# Reading a nanobody interface on a DUF2835 protein

The target is a DUF2835 domain-containing protein from Alteromonadales, possibly just one domain of it. The site combines strand residues with a short loop, and the binder is a 126-residue nanobody. Structures and binding changes here all come from computer prediction, not from lab measurement.

Target sequence: MQTEFYINLSYQQMLPYYQGSLQHVEVRDRLGRVLHIHARHFRSYFSPSGIQGLFRIQLSENGEFLSLQRISS

Starting nanobody: QVQLVESGGGLVQAGGSLRLSCAVSGRISSIVGVGWFRQAPGKEREFVAGISWSGINTYVADSAKGRFTISRDNAKNSVYLQMDSLKPEDTALYYCAAIKLNILVQLNKESEYNYWGQGTQVTVSS

The predicted pose of the binder on its target:
């Protein structure tokens, strides 16, 4: 199962995830479903500009995390 | 184990207001959302409104848009349904329900909800 979502977090909004005080990023996909994605999966996308882009997540049949990729900025 | 207890139901005249409360207890770290459902006699249970446990995302059914507001109190493990401009058609047993932790959830789908309260009766007289 896969879906796509947009993220636009400023540097200040990103910091709690980088520092670990917030563990899950909550976003909505185009179908209005809610995603709870552990911040560790965004680690390679942390930057001084925050996190921005269209992302694709893939989940197993059991709803387990398989992959997260930025597919456009 | 998560327990949900509804309160705030009662008898109200058409055009009036009620506020329902859902107190959530137990392993609250294991839930990601709370929703309100209702069932009138002889009808199927239907979604009314839902809120993510963070409070960031809310959904309200078309039949309730503009009249009902769902909210969460950050300090109390409680979710509220503010019902305004009530109609006789809103008469039903109102349930709160909670969704187990999962990466992808749909707040307006009854099958996503794992824990259910006992319900509180709302009766709207004409």
């Amino acid at each position: 199962m896969q879906t796509e979502f947009y993220i636009n977090l400023s540097y200040q909004q990103m910091l709690p995830y980088y520092q670990g005080s917030l563990q899950h990023v909550e976003v909505r996909d185009r179908l209005g479903r809610v995603l709870h994605i552990h911040a560790r999966h965004f680690r390679s996308y942390f930057s001084p500009s925050g996190i921005q882009g269209l992302f694709r997540i893939q989940l197993s049949e059991n709803g387990e995390f398989l992959s997260l990729q930025r597919i456009s900025s | 184990q998560v327990q949900l207890v509804e309160s705030g139901g009662g008898l109200v005249q058409a055009g009036g207001s009620l506020r329902l409360s859902c107190a959530v207890s137990g392993r609250i770290s294991s839930i990601v959302g709370v929703g309100w459902f209702r069932q009138a006699p002889g009808k199927e249970r239907e979604f009314v409104a839902g809120i993510s446990w963070s409070g960031i995302n809310t959904y309200v059914a078309d039949s309730a848009k503009g009249r009902f507001t769902i909210s969460r109190d950050n300090a109390k493990n409680s979710v509220y349904l503010q019902m305004d401009s009530l109609k006789p058609e809103d008469t039903a047993l109102y349930y709160c329900a909670a969704i187990k932790l999962n990466i992808l959830v749909q707040l307006n789908k009854e099958s996503e909800y794992n824990y259910w309260g006992q319900g509180t009766q709302v009766t709207v007289s004409s």

Numbering is sequential along each chain, without an antibody scheme. The target's strands contribute M1, E26–R28, R33–H36 and L59, and its loop contributes N62–F65. At the start, the binder's CDR2 hydrogen-bonds to target E26 and R28, while CDR3 pairs backbone to backbone with target V34 and H36. Each candidate mutates the running best, initially the starting nanobody, and is compared with it.

## CDR2 and CDR3 along the target's strands

The T58I+L104I+L107M variant, set against the running best, is a weaker predicted binder. In CDR2, position 58 loses its backbone hydrogen bond to target R28. In CDR3, I104 keeps target R33, L35 and L59 but no longer reaches M1, while M107 meets target V34 as leucine did. Small gains elsewhere apparently do not compensate, though no single mutation can be blamed.

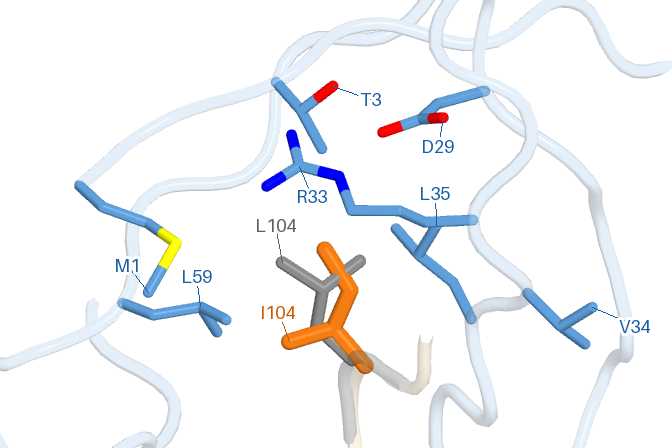
L104I near target M1, R33, L35 and L59, with the old side chain gray, the new one orange and target residues blue. Only one of the repeated predictions is pictured each time, with dashes for its possible hydrogen bonds; some don't hold up in repeat predictions, and the text doesn't count them.

For N57F, the computed binding call is improved. The asparagine hydrogen-bonded to target E26 and R28; the phenylalanine instead lies against E26, V27, R28 and V34. Binder T58 also loses its bond to R28. Charged side chains have nonpolar stems, and covering these with a ring is plausibly worth more than the lost bonds. N57F is carried forward.

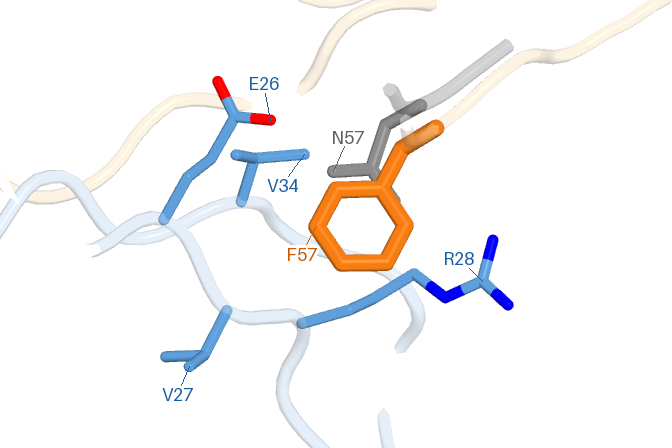
N57F beside target E26, V27, R28 and V34.

The S54D+F57S+I103V variant is expected to lose much of its affinity. The model cannot place it reliably, so its contacts are unknown. Chemistry suggests two problems: D54 puts a negative charge where serine hydrogen-bonded to target E26, and S57 removes the ring. I103V also shortens a CDR3 side chain that met target L59, E64 and F65.

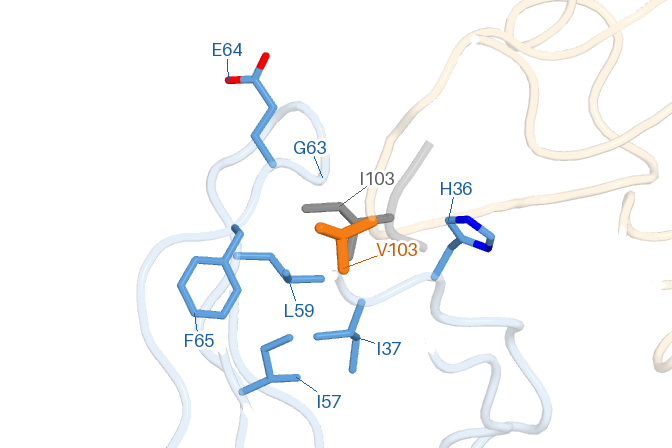
I103V near target H36, L59, E64 and F65.

Per the model, V32F+T58V+Y59T probably impairs recognition severely. F32, in CDR1, adds target V34 to its H36 contact, and V58 restores the backbone bond to target R28. However, T59 gives up the tyrosine's hold on target G32 and V34, binder S52 loses its bond to target E26, and binder L107 leaves V34. The new ring may crowd its neighbours, but its effect is not isolated.

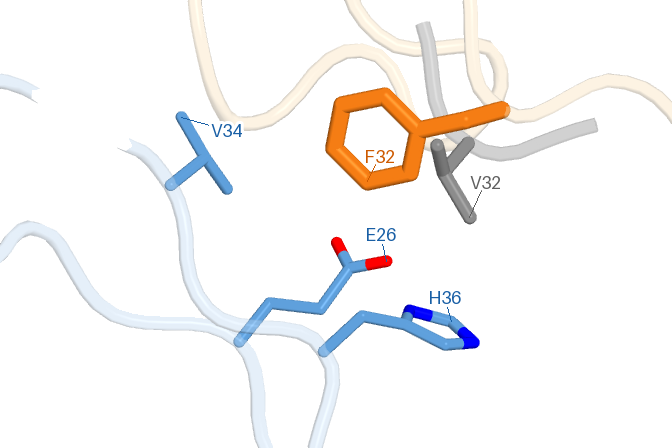
V32F beside target E26, V34 and H36.

## CDR3 and the target's N62–F65 loop

Set against the running best, I103A+E112S is a stronger predicted binder. In CDR3, A103 gives up target L59 and E64, keeps F65 and the backbone bond to H36, and adds a backbone bond to G63. Binder N102 now bonds to the backbone of target N62 and G63, although binder L104 and L107 lose some nonpolar contacts.

A smaller side chain seems to let CDR3 settle against the loop. Position 112 makes no lasting contact either way, but an indirect contribution remains possible. Both mutations are carried forward.

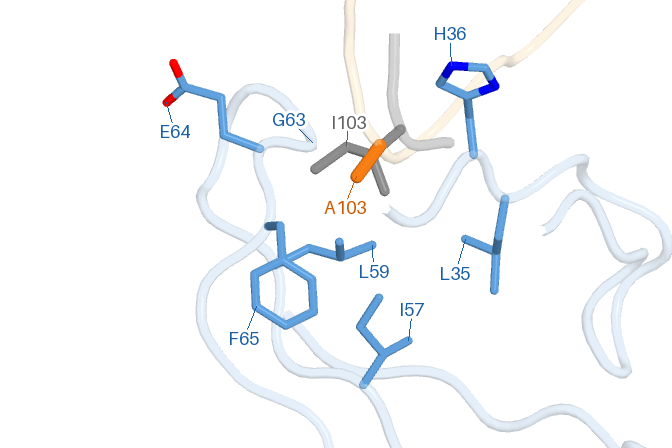
I103A among target H36, L59, G63, E64 and F65.

With N102H, predicted binding is greatly weakened, and no dependable complex emerges. The asparagine hydrogen-bonded to the backbone of target N62, G63 and E64. Histidine is also polar, but its larger, rigid ring probably cannot reproduce the small amide's geometry.

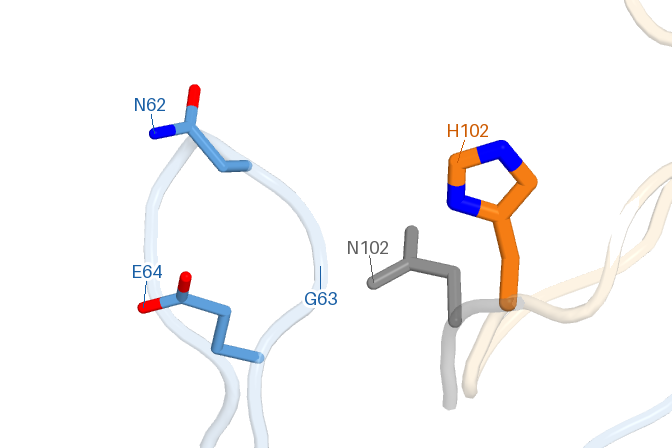
N102H beside target N62, G63 and E64.

The V32P+S52A+L101A variant is predicted to lose affinity. P32 still meets target H36, A52 only grazes target E26 and V34, and A101 loses the leucine's slight touch on H36. Binder W53 and S54 gain backbone bonds to target E26, but binder N102 loses its bond to target G63. That loss may matter more than the gains.

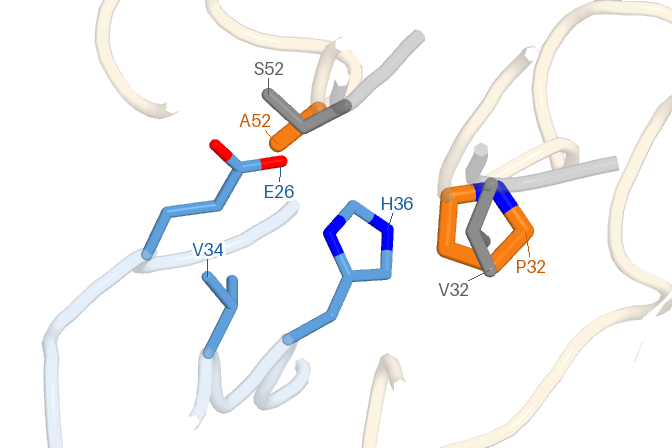
V32P and S52A near target E26, V34 and H36.

According to the model, N102Y+L104F+V105A probably damages recognition badly, and its placement is too uncertain to read. The mutations replace the amide that bonds to the target loop, enlarge the leucine beside target R33 and G63, and trim the valine against target V34. Any of these could disturb CDR3.

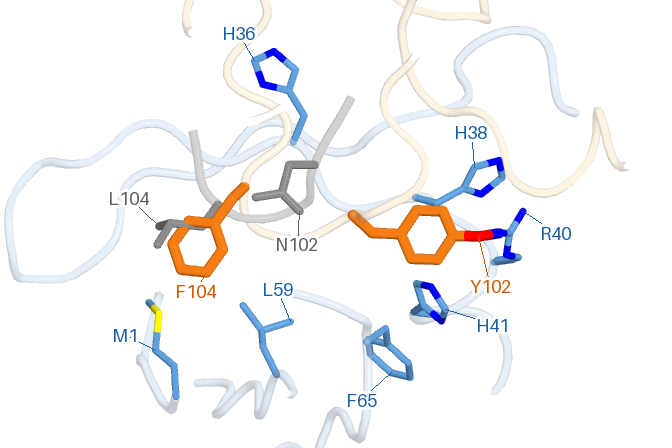
L104F and N102Y with target M1, H36, H38, L59 and F65.

The I56L+A103E variant is a far weaker predicted binder than the running best. Position 56, in CDR2, only brushes target E26 before and after. E103 reaches target L59 and E64 as well as F65, but binder residues 102, 103 and 104 all lose their hydrogen bonds to target G63. The long acidic side chain appears to push CDR3 off the loop.

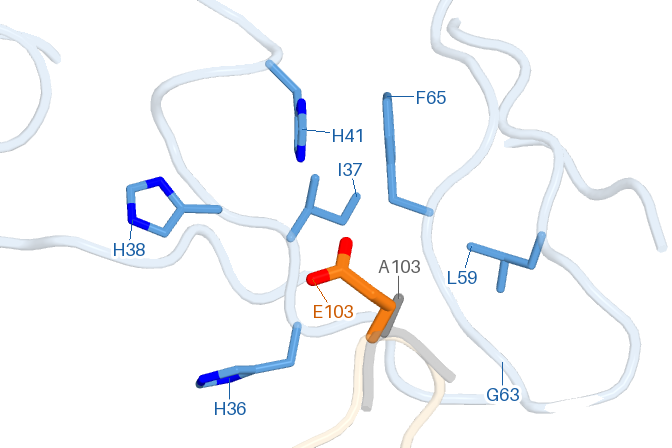
A103E near target H36, L59, G63 and F65.

For K109R, the computed call is unchanged. Neither side chain at this CDR3 position stays in contact with the target, and the positive charge is conserved, so little effect makes sense. The running best keeps K109.

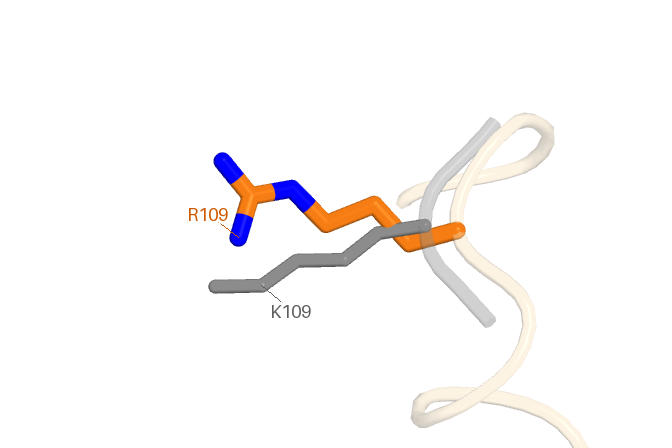
K109R, with no target residue close enough to be drawn.

The F57N+A103V variant is expected to lose affinity. N57 recovers its hydrogen bonds to target E26 and R28 but gives up the ring's broader coverage. V103 keeps its backbone bonds and adds target L59, while binder N102 loses its bond to target G63. The result fits the earlier preference for phenylalanine at 57 and perhaps for a small residue at 103.

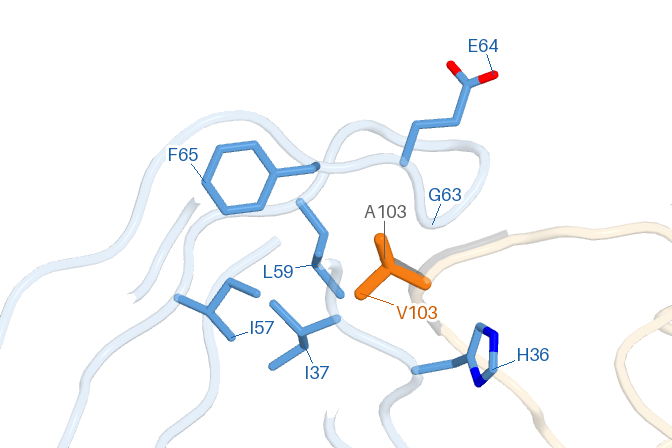
A103V among target H36, L59, G63 and F65.

Per the model, A103E alone probably impairs recognition severely, so it is sufficient to explain the outcome of I56L+A103E. This time E103 keeps its own backbone bonds to target H36 and G63, but binder N102 and L104 again lose theirs to G63. An acid wedged among target L59, F65 and the similarly charged E64 is likely unfavorable in both size and charge.

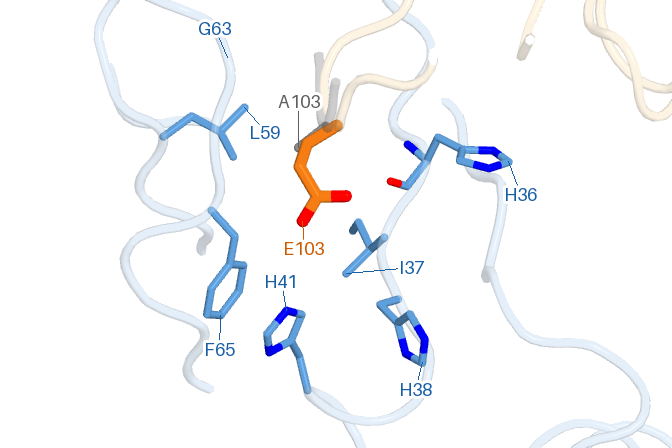
A103E beside target H36, L59, G63 and F65.

Set against the running best, L101G is a much weaker predicted binder. The leucine only grazed target H36, yet with glycine that contact disappears and the binder shifts position. So slight a contact hardly explains the result. L101 may instead support the shape of CDR3, which flexible glycine would loosen.

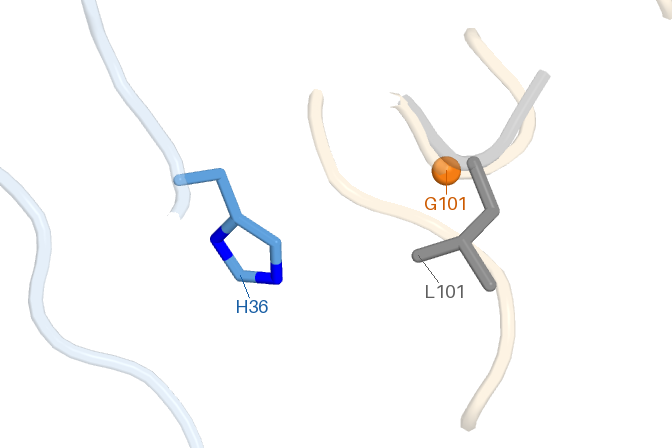
L101G near target H36.

## CDR2 at the E26–R28 strand, and neighbouring contacts

With F57E+N102E, predicted binding is sharply weakened, and the model finds no trustworthy arrangement. One glutamate replaces the ring beside target E26. The other replaces the amide beside target E64 and cannot donate side-chain hydrogen bonds to the loop. Both may also suffer charge repulsion.

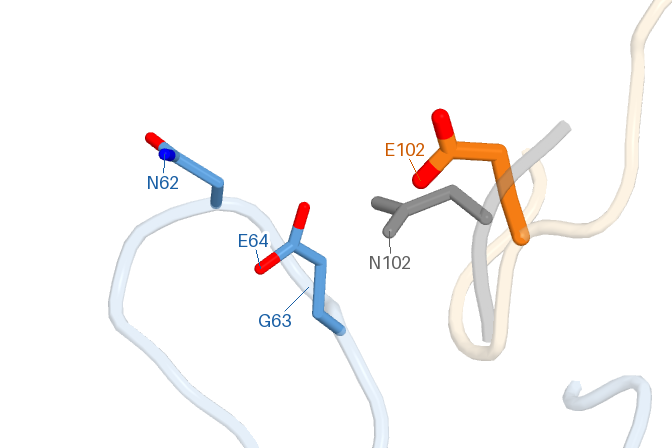
N102E beside target N62, G63 and E64.

The F57E variant is predicted to lose much of its affinity, again without a reliable placement. This mutation therefore does great harm even alone. Glutamate might seem a natural partner for target R28, but the position also faces target E26, V27 and V34. Lost nonpolar coverage and repulsion from E26 are plausible causes.

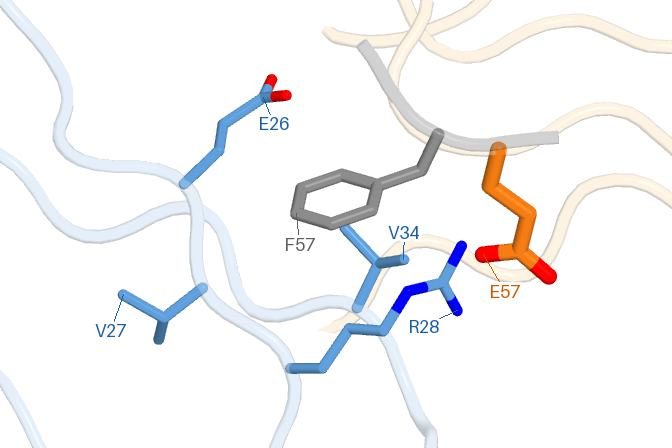
F57E beside target E26, V27, R28 and V34.

In the model, V32L+F57Y+L104Y probably impairs recognition greatly and leaves the binding mode unresolved. Each mutation adds bulk: position 32 against target H36, position 57 against the E26–R28 strand, and position 104 near target R33 and G63. Crowding is a reasonable guess, but this does not show that tyrosine alone is unsuitable at 57.

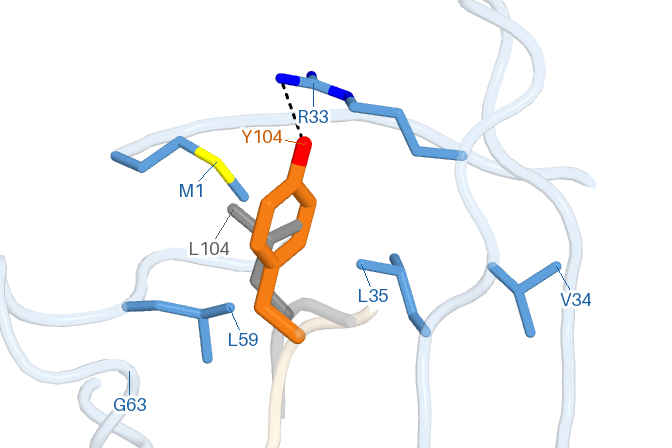
L104Y near target M1, R33, L59 and G63.

The I56L+T58S+Y59D variant is a stronger predicted binder than the running best. L56 still only brushes target E26, and S58 keeps the backbone bond to target R28 that T58 makes in the running best. Binder Y59 had by now lost any persistent contact, whereas D59 forms a salt bridge with target R28. That charge pair is the likeliest explanation, although it is not tested alone. All three mutations are carried forward.

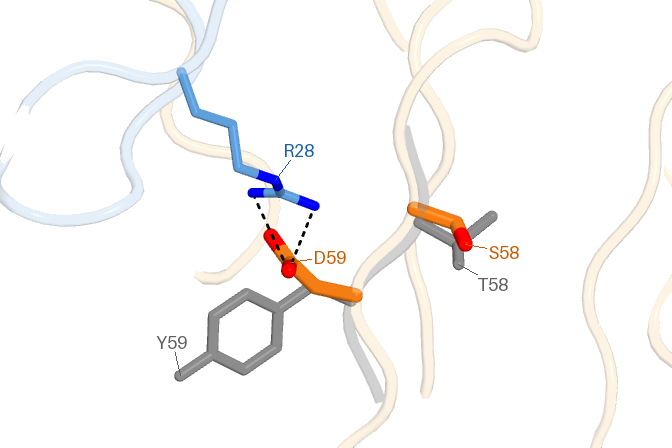
Y59D and T58S beside target R28.

## The whole interface

The overall best design carries I56L+N57F+T58S+Y59D+I103A+E112S. Its interface is modelled with confidence, and it is predicted to bind far better than the starting nanobody.

Final nanobody: QVQLVESGGGLVQAGGSLRLSCAVSGRISSIVGVGWFRQAPGKEREFVAGISWSGLFSDVADSAKGRFTISRDNAKNSVYLQMDSLKPEDTALYYCAAIKLNALVQLNKESSYNYWGQGTQVTVSS

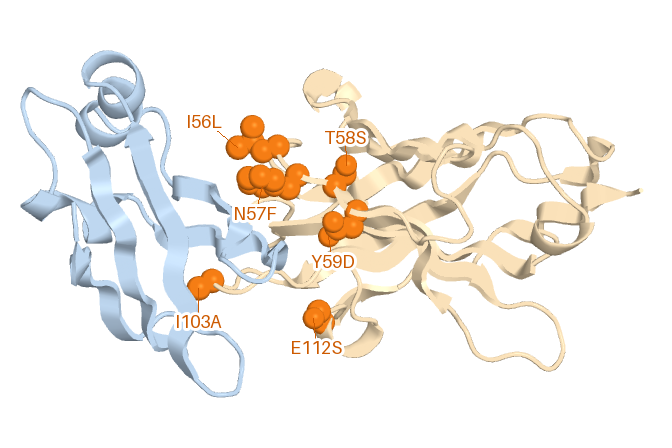
The final complex, with the target pale blue, the binder pale orange and the side chains that differ from the start as orange spheres.

In CDR2, the predictions favor phenylalanine at 57, covering target E26, V27, R28 and V34. Around it, the preferred design has S54 hydrogen-bonding to target E26, the backbone of S58 bonding to target R28, and D59 pairing with that arginine. Placement of charge matters: an acid appears welcome at 59 but is strongly disfavored at 57.

In CDR3, the predictions favor a close backbone fit. Asparagine at 102 bonds to target N62–E64, and a small alanine at 103 sits by target F65 while its backbone bonds to H36 and G63. Binder L104 meets target R33, L59 and G63, binder V105 pairs with target V34, and binder Q106 rests against target R33. V32 in CDR1 adds contact with target H36.

The predictions argue against glycine in place of L101, histidine or probably other bulky residues at 102, and glutamate at 103. Extra side-chain contact tends to be a poor trade when it costs hydrogen bonds to the backbone of the target's loop.